Researcher: This site on a peptidase M23 domain-containing protein mixes charged strands with a loop bearing aromatic side chains. How can a minibinder satisfy both?

Target: MNTAKLTSPTGLGIRNDPAGSGNYGAPRGKRRHNGIDFLCTPGQTVRCPVALGRVIREARPYAHDFKYSGLVIQGKHLAIKIFYLDPWPGIIGTVVKRGDPIGIAQDIREKYNGSMEAHIHLAIFSFNPELILQKEI

Starting design: MKYSEIEEEAKKNGLELKVVRKVGKNIFWIFRDKNGLYELIIENEDGELDVDKNFTKKELIEELKPLALYYDKEQVEKVIKEFEKVQ

Co-folded model of the target and the binder:
């Protein structure tokens, strides 16, 4: 269903570098990756990946480092958390549609000393299960 | 309850800690900013923060009340009661 589909917020692919794969479910030590890491060019416009949603609040990935930020966006069928962007001015509380600017990509490489490529992290934390409900035979 | 790294980072950003309490697996943080307005920050067990800003004291009390439906009611009520005492 198109309204439940996601698009890349950067227009770029999923990262795969020596620090790991950006694919959902990729190993992260004892945990699995809970979202998708899309490659980004730091400073690029980050765009809404859901068909329609309300920007609910700021979300930060690190309690110890407020430099890095992100957003919670609530759509009809899914809610997402998206990290490593500076929120667009005045965006909180607004309605956004697919492709609308929502922020400016940060450079997460500045935090990590290694081979991790710059990226935007996107996770779904709420999903309408009726969309994948199997019909009875 | 031991204060976490967030208190030090918040202080660097001009925020003054007013309330900190565990609510289930989360930690509720209430800070006062330089303008005398309040921020509610909910820290999850993974260390990610949900940030709601720019409340007056009265506004934040009203925002906290419905959270008792989604979080442990008694623990949310303790956050509210403690925040009500903040001057």
């Amino acid at each position: 269903m198109n309204t439940a589909k996601l698009t890349s917020p950067t227009g770029l692919g999923i990262r795969n570098d020596p620090a790991g794969s950006g694919n959902y479910g990729a190993p992260r030590g004892k945990r699995r990756h809970n979202g998708i890491d899309f490659l980004c060019t730091p400073g690029q416009t980050v765009r809404c990946p859901v068909a329609l949603g309300r920007v609910i609040r700021e979300a930060r990935p690190y309690a110890h480092d407020f430099k890095y930020s992100g957003l919670v966006i609530q759509g009809k069928h899914l809610a997402i958390k998206i990290f490593y962007l500076d929120p667009w001015p005045g965006i909180i509380g607004t309605v956004v549609k697919r492709g609308d600017p929502i922020g400016i990509a940060q450079d997460i490489r500045e935090k990590y000393n290694g081979s991790m490529e710059a990226h935007i992290h996107l996770a779904i934390f709420s999903f309408n299960p009726e969309l994948i409900l199997q019909k009875e035979i | 309850m031991k204060y976490s790294e967030i208190e030090e980072e918040a202080k660097k950003n001009g925020l003054e800690l007013k309330v900190v309490r565990k609510v289930g697996k989360n930690i509720f943080w209430i800070f006062r900013d330089k303008n005398g307005l309040y921020e509610l920050i909910i820290e999850n067990e993974d260390g990610e923060l949900d940030v709601d800003k720019n409340f007056t004291k009265k506004e934040l009390i009203e925002e906290l009340k419905p959270l008792a439906l989604y979080y442990d009611k008694e623990q949310v009520e303790k956050v509210i009661k403690e925040f009500e005492k903040v001057q």

Modeller: The binder's fourth strand forms backbone hydrogen bonds with target E58, R60 and A63, while its first helix lies against the target's loop from A63 to F66. All structures and effects on binding here are computed predictions, not measurements.

Researcher: What happens with I6M in that helix and L49G in that strand?

Modeller: Predicted affinity is much lower. Binder I6 and L49 both rest against target A63 and F66, and L49 also against R60. The mutant has no reliable placement. Losing the leucine side chain may leave a hollow, though I6M could contribute.

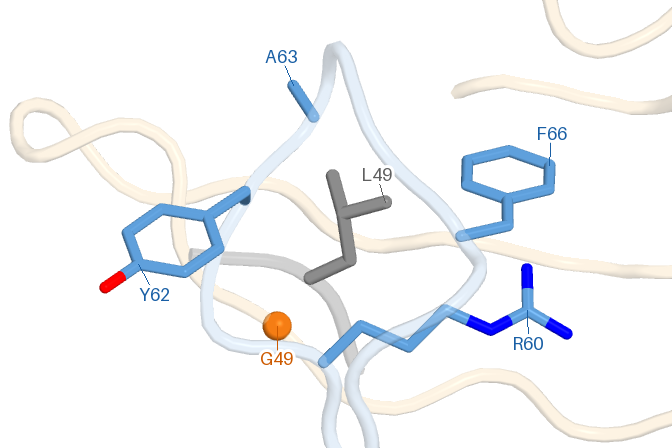
L49G overlaid on the earlier pose, with the old side chain gray, the new residue orange and target R60, Y62, A63 and F66 blue. In every panel, a dashed line is a polar contact in that particular model; the discussion ignores those that don't recur across predictions.

Researcher: And I6T alone?

Modeller: It is predicted to bind better and becomes the working design. The smaller, more polar threonine only grazes target A63 and F66. A large hydrophobic group seems unnecessary here, but the contacts don't explain the gain.

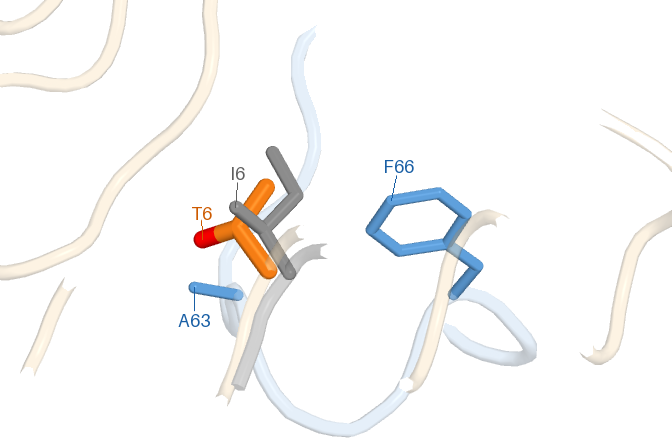
I6T beside target A63 and F66.

Researcher: What about I41M in the third strand with G47D in the fourth?

Modeller: The pair comes out ahead in the prediction, and both carry forward. I41 only brushed target R60 and F66, whereas flexible methionine settles against the F66 ring. D47 keeps the backbone bond to target A63. Binder E5 and T6 gain hydrogen bonds to target H64, and binder E43 meets A63. Neither substitution can take sole credit.

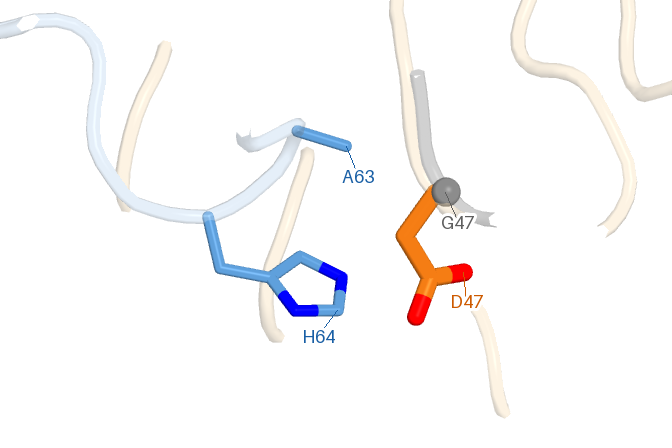
G47D near target A63 and H64.

Researcher: How do L49E and D52K fare, both in the fourth strand?

Modeller: They are expected to reduce affinity sharply. E49 keeps its backbone bond and forms a salt bridge with target R60, but leaves F66. K52 gives up the aspartate's bridge to target R57. Binder E39 and D50 gain bridges to R60 and R57, apparently too little to offset those losses.

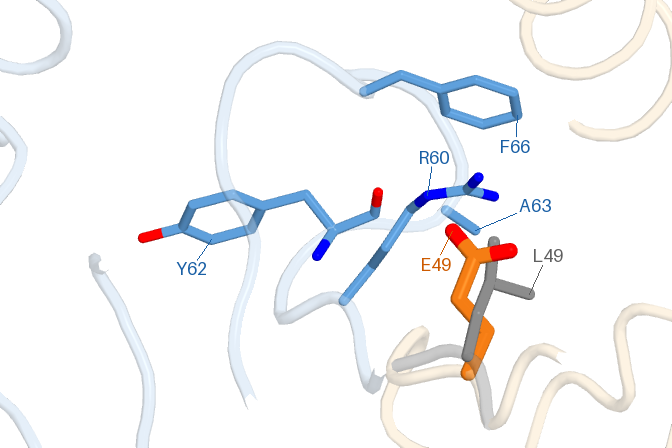
L49E among target R60, Y62, A63 and F66.

Researcher: Suppose L49G comes with E9A in the first helix?

Modeller: This mutant falls far behind in the prediction and has no dependable pose. Binder E9 lay along target H64, D65 and F66, hydrogen bonding to the F66 backbone. Alanine cannot make that side-chain bond, and glycine removes the leucine's packing, so either could be responsible.

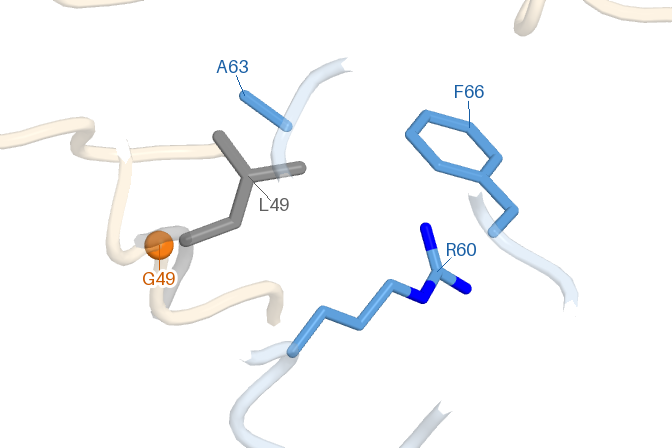
L49G overlaid on the earlier pose, with target R60, A63 and F66.

Researcher: What does K53E do, further along the fourth strand?

Modeller: Predicted affinity is lower. The lysine formed a salt bridge with target E58, despite sitting near positive R60. Glutamate puts like charge beside E58 instead, which suggests that E58 is the neighbour that matters more.

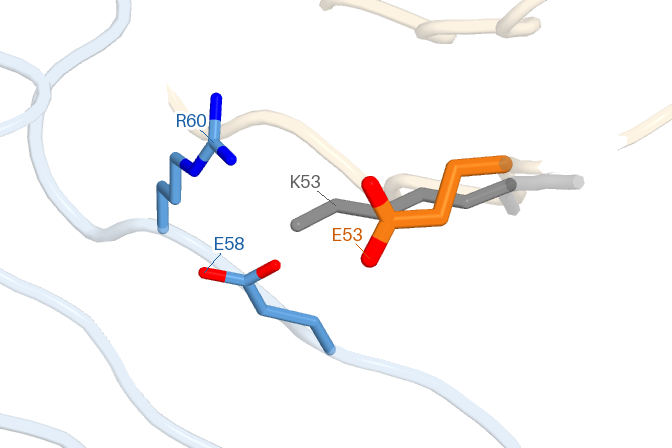
K53E with target E58 and R60.

Researcher: And E5L in the first helix with L49P?

Modeller: The mutant is predicted to bind far worse, and its position on the target is uncertain. Leucine cannot reproduce E5's hydrogen bond to target H64. Proline lacks the amide hydrogen used in strand pairing, so it plausibly disrupts the pairing with target R60.

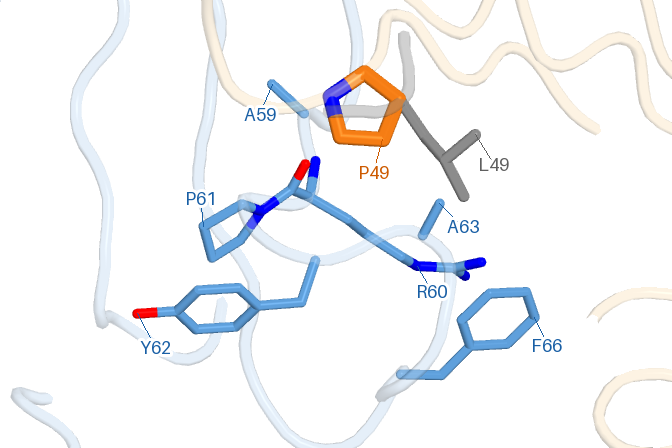
L49P overlaid on the earlier pose, with target A59 through A63 and F66.

Researcher: What about E43Q in the third strand with D50E in the fourth?

Modeller: They are expected to enhance affinity, and both join the working design. Q43 touches target A63 as the glutamate did. D50 already lay against target R57 and bridged to K81; the longer E50 bridges to both and reaches V72. Binder T6 gains a bond to the A63 backbone, while E5 loses its bond to H64 and V51 its packing on E58. Extra reach at 50 is a plausible cause, though it isn't isolated.

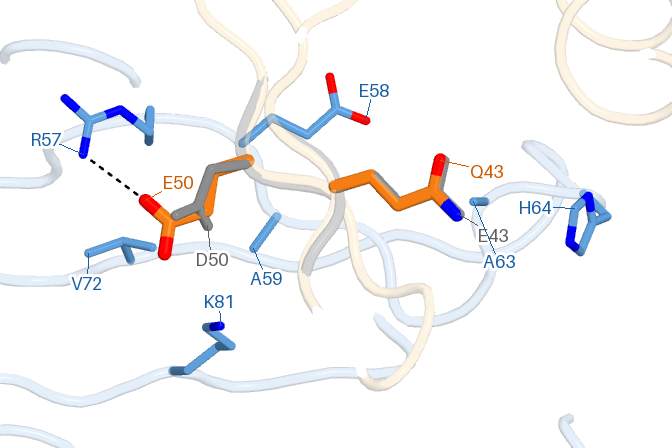
D50E and E43Q, with target residues including R57, A63, V72 and K81.

Researcher: Does K2G, at the start of the first helix, matter?

Modeller: Predicted affinity is about the same, so K2 stays. The lysine leaned on target H64 and glycine makes no lasting contact, so that touch appears dispensable.

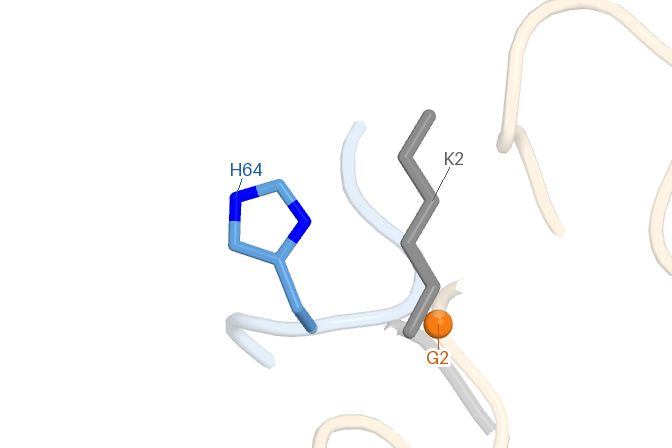
K2G near target H64.

Researcher: And A10G, further down that helix?

Modeller: It comes out level in the prediction and isn't kept. Alanine's methyl group sat against target F66, which glycine hardly reaches. That small contact probably contributes little.

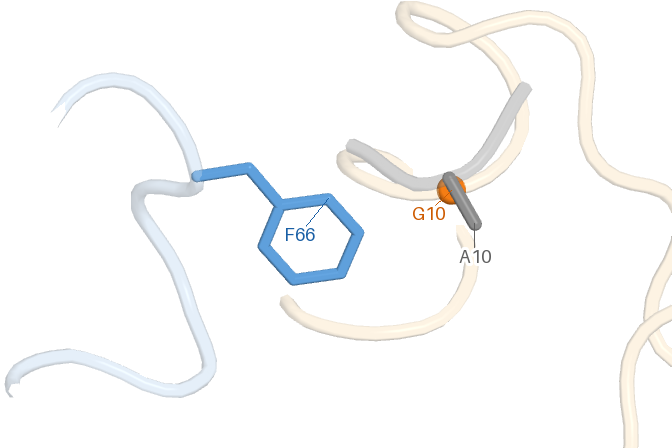
A10G beside target F66.

Researcher: What does L49I do on its own?

Modeller: It is predicted to bind worse. Isoleucine retains the backbone bond to target R60 and the packing on R60, A63 and F66, so the contacts don't explain the drop. Branching nearer the backbone may fit this space less well.

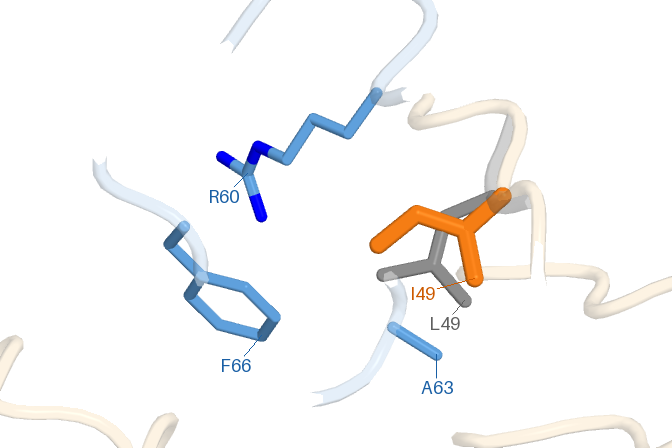
L49I among target R60, A63 and F66.

Researcher: How about the adjacent substitutions E48R and L49N?

Modeller: Predicted affinity is far lower. R48 still lies on target F83 but loses P61 and the salt bridge to K81. Polar N49 adds a hydrogen bond to the target R60 backbone yet leaves F66. Binder L15 now touches F66 and E39 bridges to R60, but D47 loses its backbone bond to A63. Both charge and fit probably suffer.

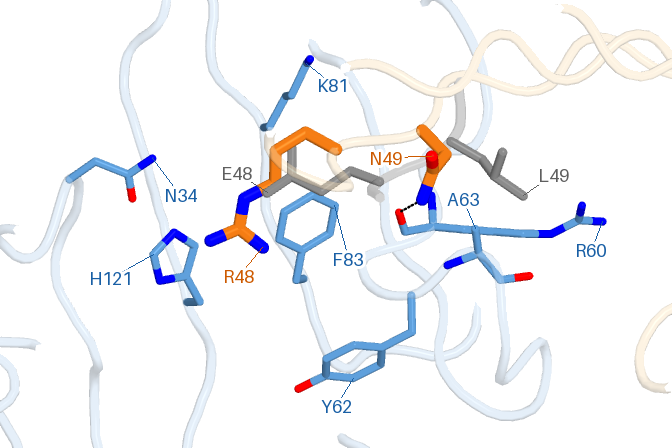
L49N and E48R, with target residues including R60, A63, K81 and F83.

Researcher: And E82K, in the third helix?

Modeller: The prediction is essentially unchanged, and E82 remains. Neither side chain has a persistent contact with the target, which probably explains why reversing the charge matters so little.

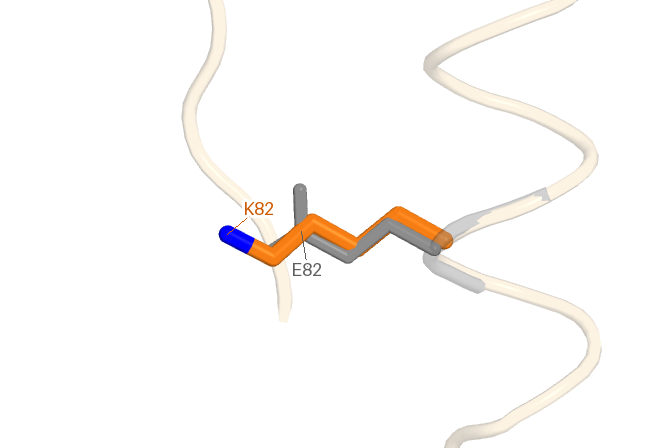
E82K, with no target residue close enough to be drawn.

Researcher: What follows from D46W, in the loop before the fourth strand, with V51I?

Modeller: They roughly tie with the working design in the prediction, and neither carries forward. Tryptophan rests on target R31, which the aspartate scarcely touched. I51 keeps the backbone bond to target E58 and extends its packing from R60 to E58 and A59. Binder E50 gains packing on K81, but L49 loses it on R60. More contact need not raise predicted affinity.

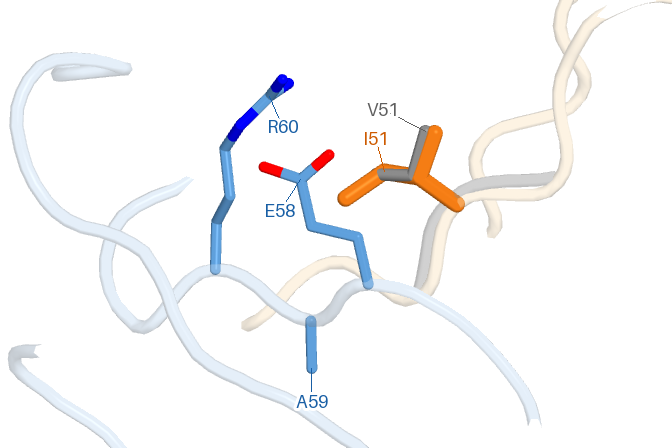
V51I beside target E58, A59 and R60.

Researcher: What if L49I is paired with N44Y in the third strand?

Modeller: That is expected to reduce affinity greatly. Tyrosine, like the asparagine, only skims target K81. Here I49 loses target F66, and binder E48 loses P61. The drop exceeds that for L49I alone, so the tyrosine may add strain indirectly.

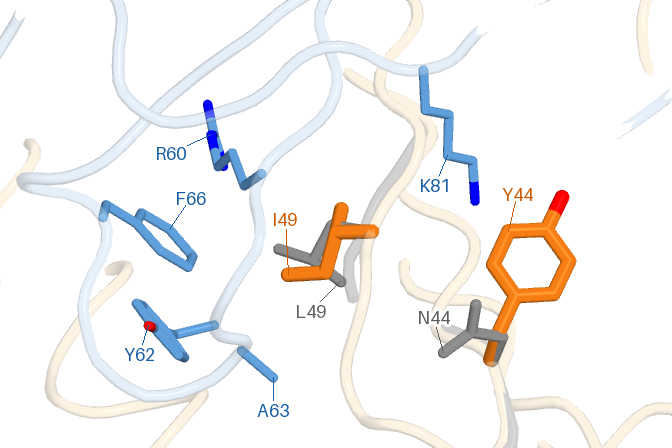
L49I and N44Y with target R60, Y62, A63, F66 and K81.

Researcher: And E48K together with K53Y?

Modeller: The mutant is predicted to bind much worse. K48 keeps the packing on target P61 and F83 and hydrogen bonds to the P61 backbone, but cannot bridge to K81. Y53 lies against target E58 without the lysine's charge pairing. Losing these salt bridges is the likely cost, in unknown shares.

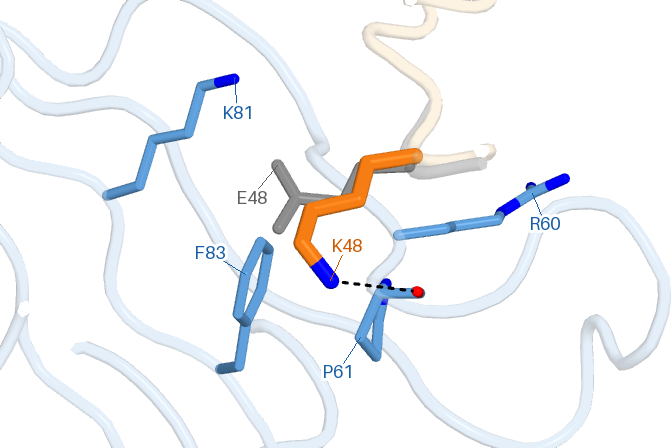
E48K with target R60, P61, K81 and F83.

Researcher: What about D47L with V51T?

Modeller: They come out behind in the prediction. The backbone bonds to target A63 and E58 survive, but threonine trades valine's packing on target R60 for a hydrogen bond. A nonpolar group may suit the arginine's aliphatic stem better, though D47L could also be the cause.

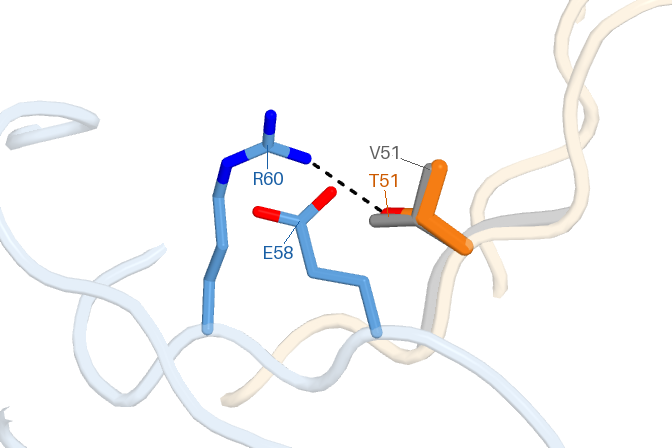
V51T beside target E58 and R60.

Researcher: And E9L with E50V?

Modeller: Predicted affinity is markedly lower. L9 still covers target H64, D65 and F66 and removes the like charge near D65, but forfeits the hydrogen bond to the F66 backbone. V50 touches target R57 yet loses V72 and the bridges to R57 and K81. Nonpolar contact seems a poor replacement for these polar interactions.

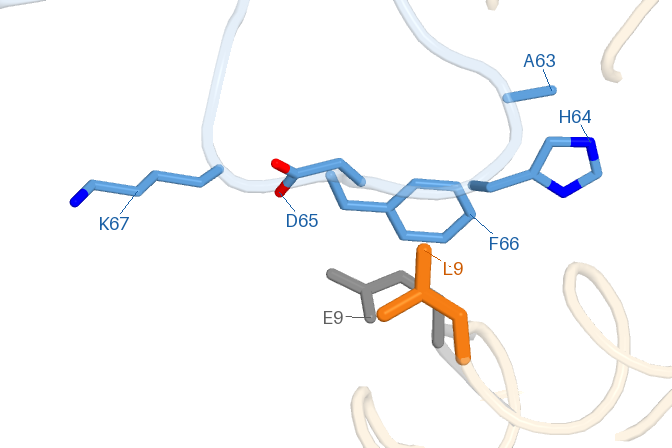
E9L beside target A63 through K67.

Researcher: Which design is best overall?

Modeller: The one carrying I6T, I41M, E43Q, G47D and D50E. It is predicted to bind far better than the start, with a confidently modelled interface.

Final design: MKYSETEEEAKKNGLELKVVRKVGKNIFWIFRDKNGLYELMIQNEDDELEVDKNFTKKELIEELKPLALYYDKEQVEKVIKEFEKVQ

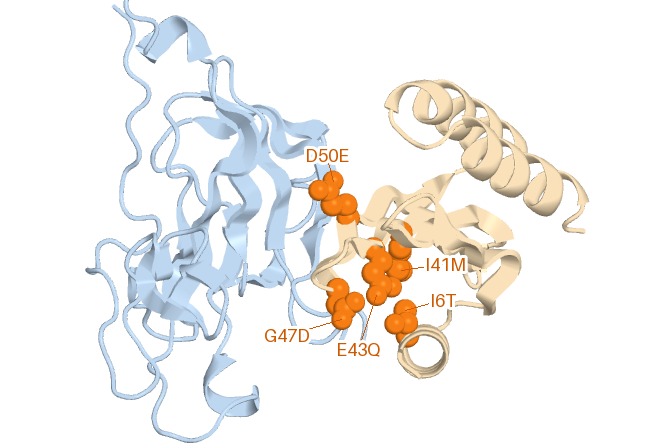
The final complex, with the target pale blue, the binder pale orange and side chains that differ from the start as orange spheres.

Researcher: So what does this target want from a binder?

Modeller: The predictions favor a strand whose backbone at 47, 49 and 51 pairs with target A63, R60 and E58. Leucine at 49 fits against R60, A63 and F66. Every mutant replacing it falls behind in the prediction, though only isoleucine appears alone.

They also favor complementary charges: binder E48 and E50 toward target K81, E50 and D52 toward R57, and K53 toward E58. Evidence for the acidic positions comes from paired substitutions. At the target's loop, the preferred design has a small polar residue at 6, glutamate at 9 bonding to the F66 backbone, and methionine at 41 against its ring, while 2 and 10 tolerate glycine.

The predictions argue against glycine, proline, polar residues or isoleucine at 49, and against reversing or removing the strand's paired charges.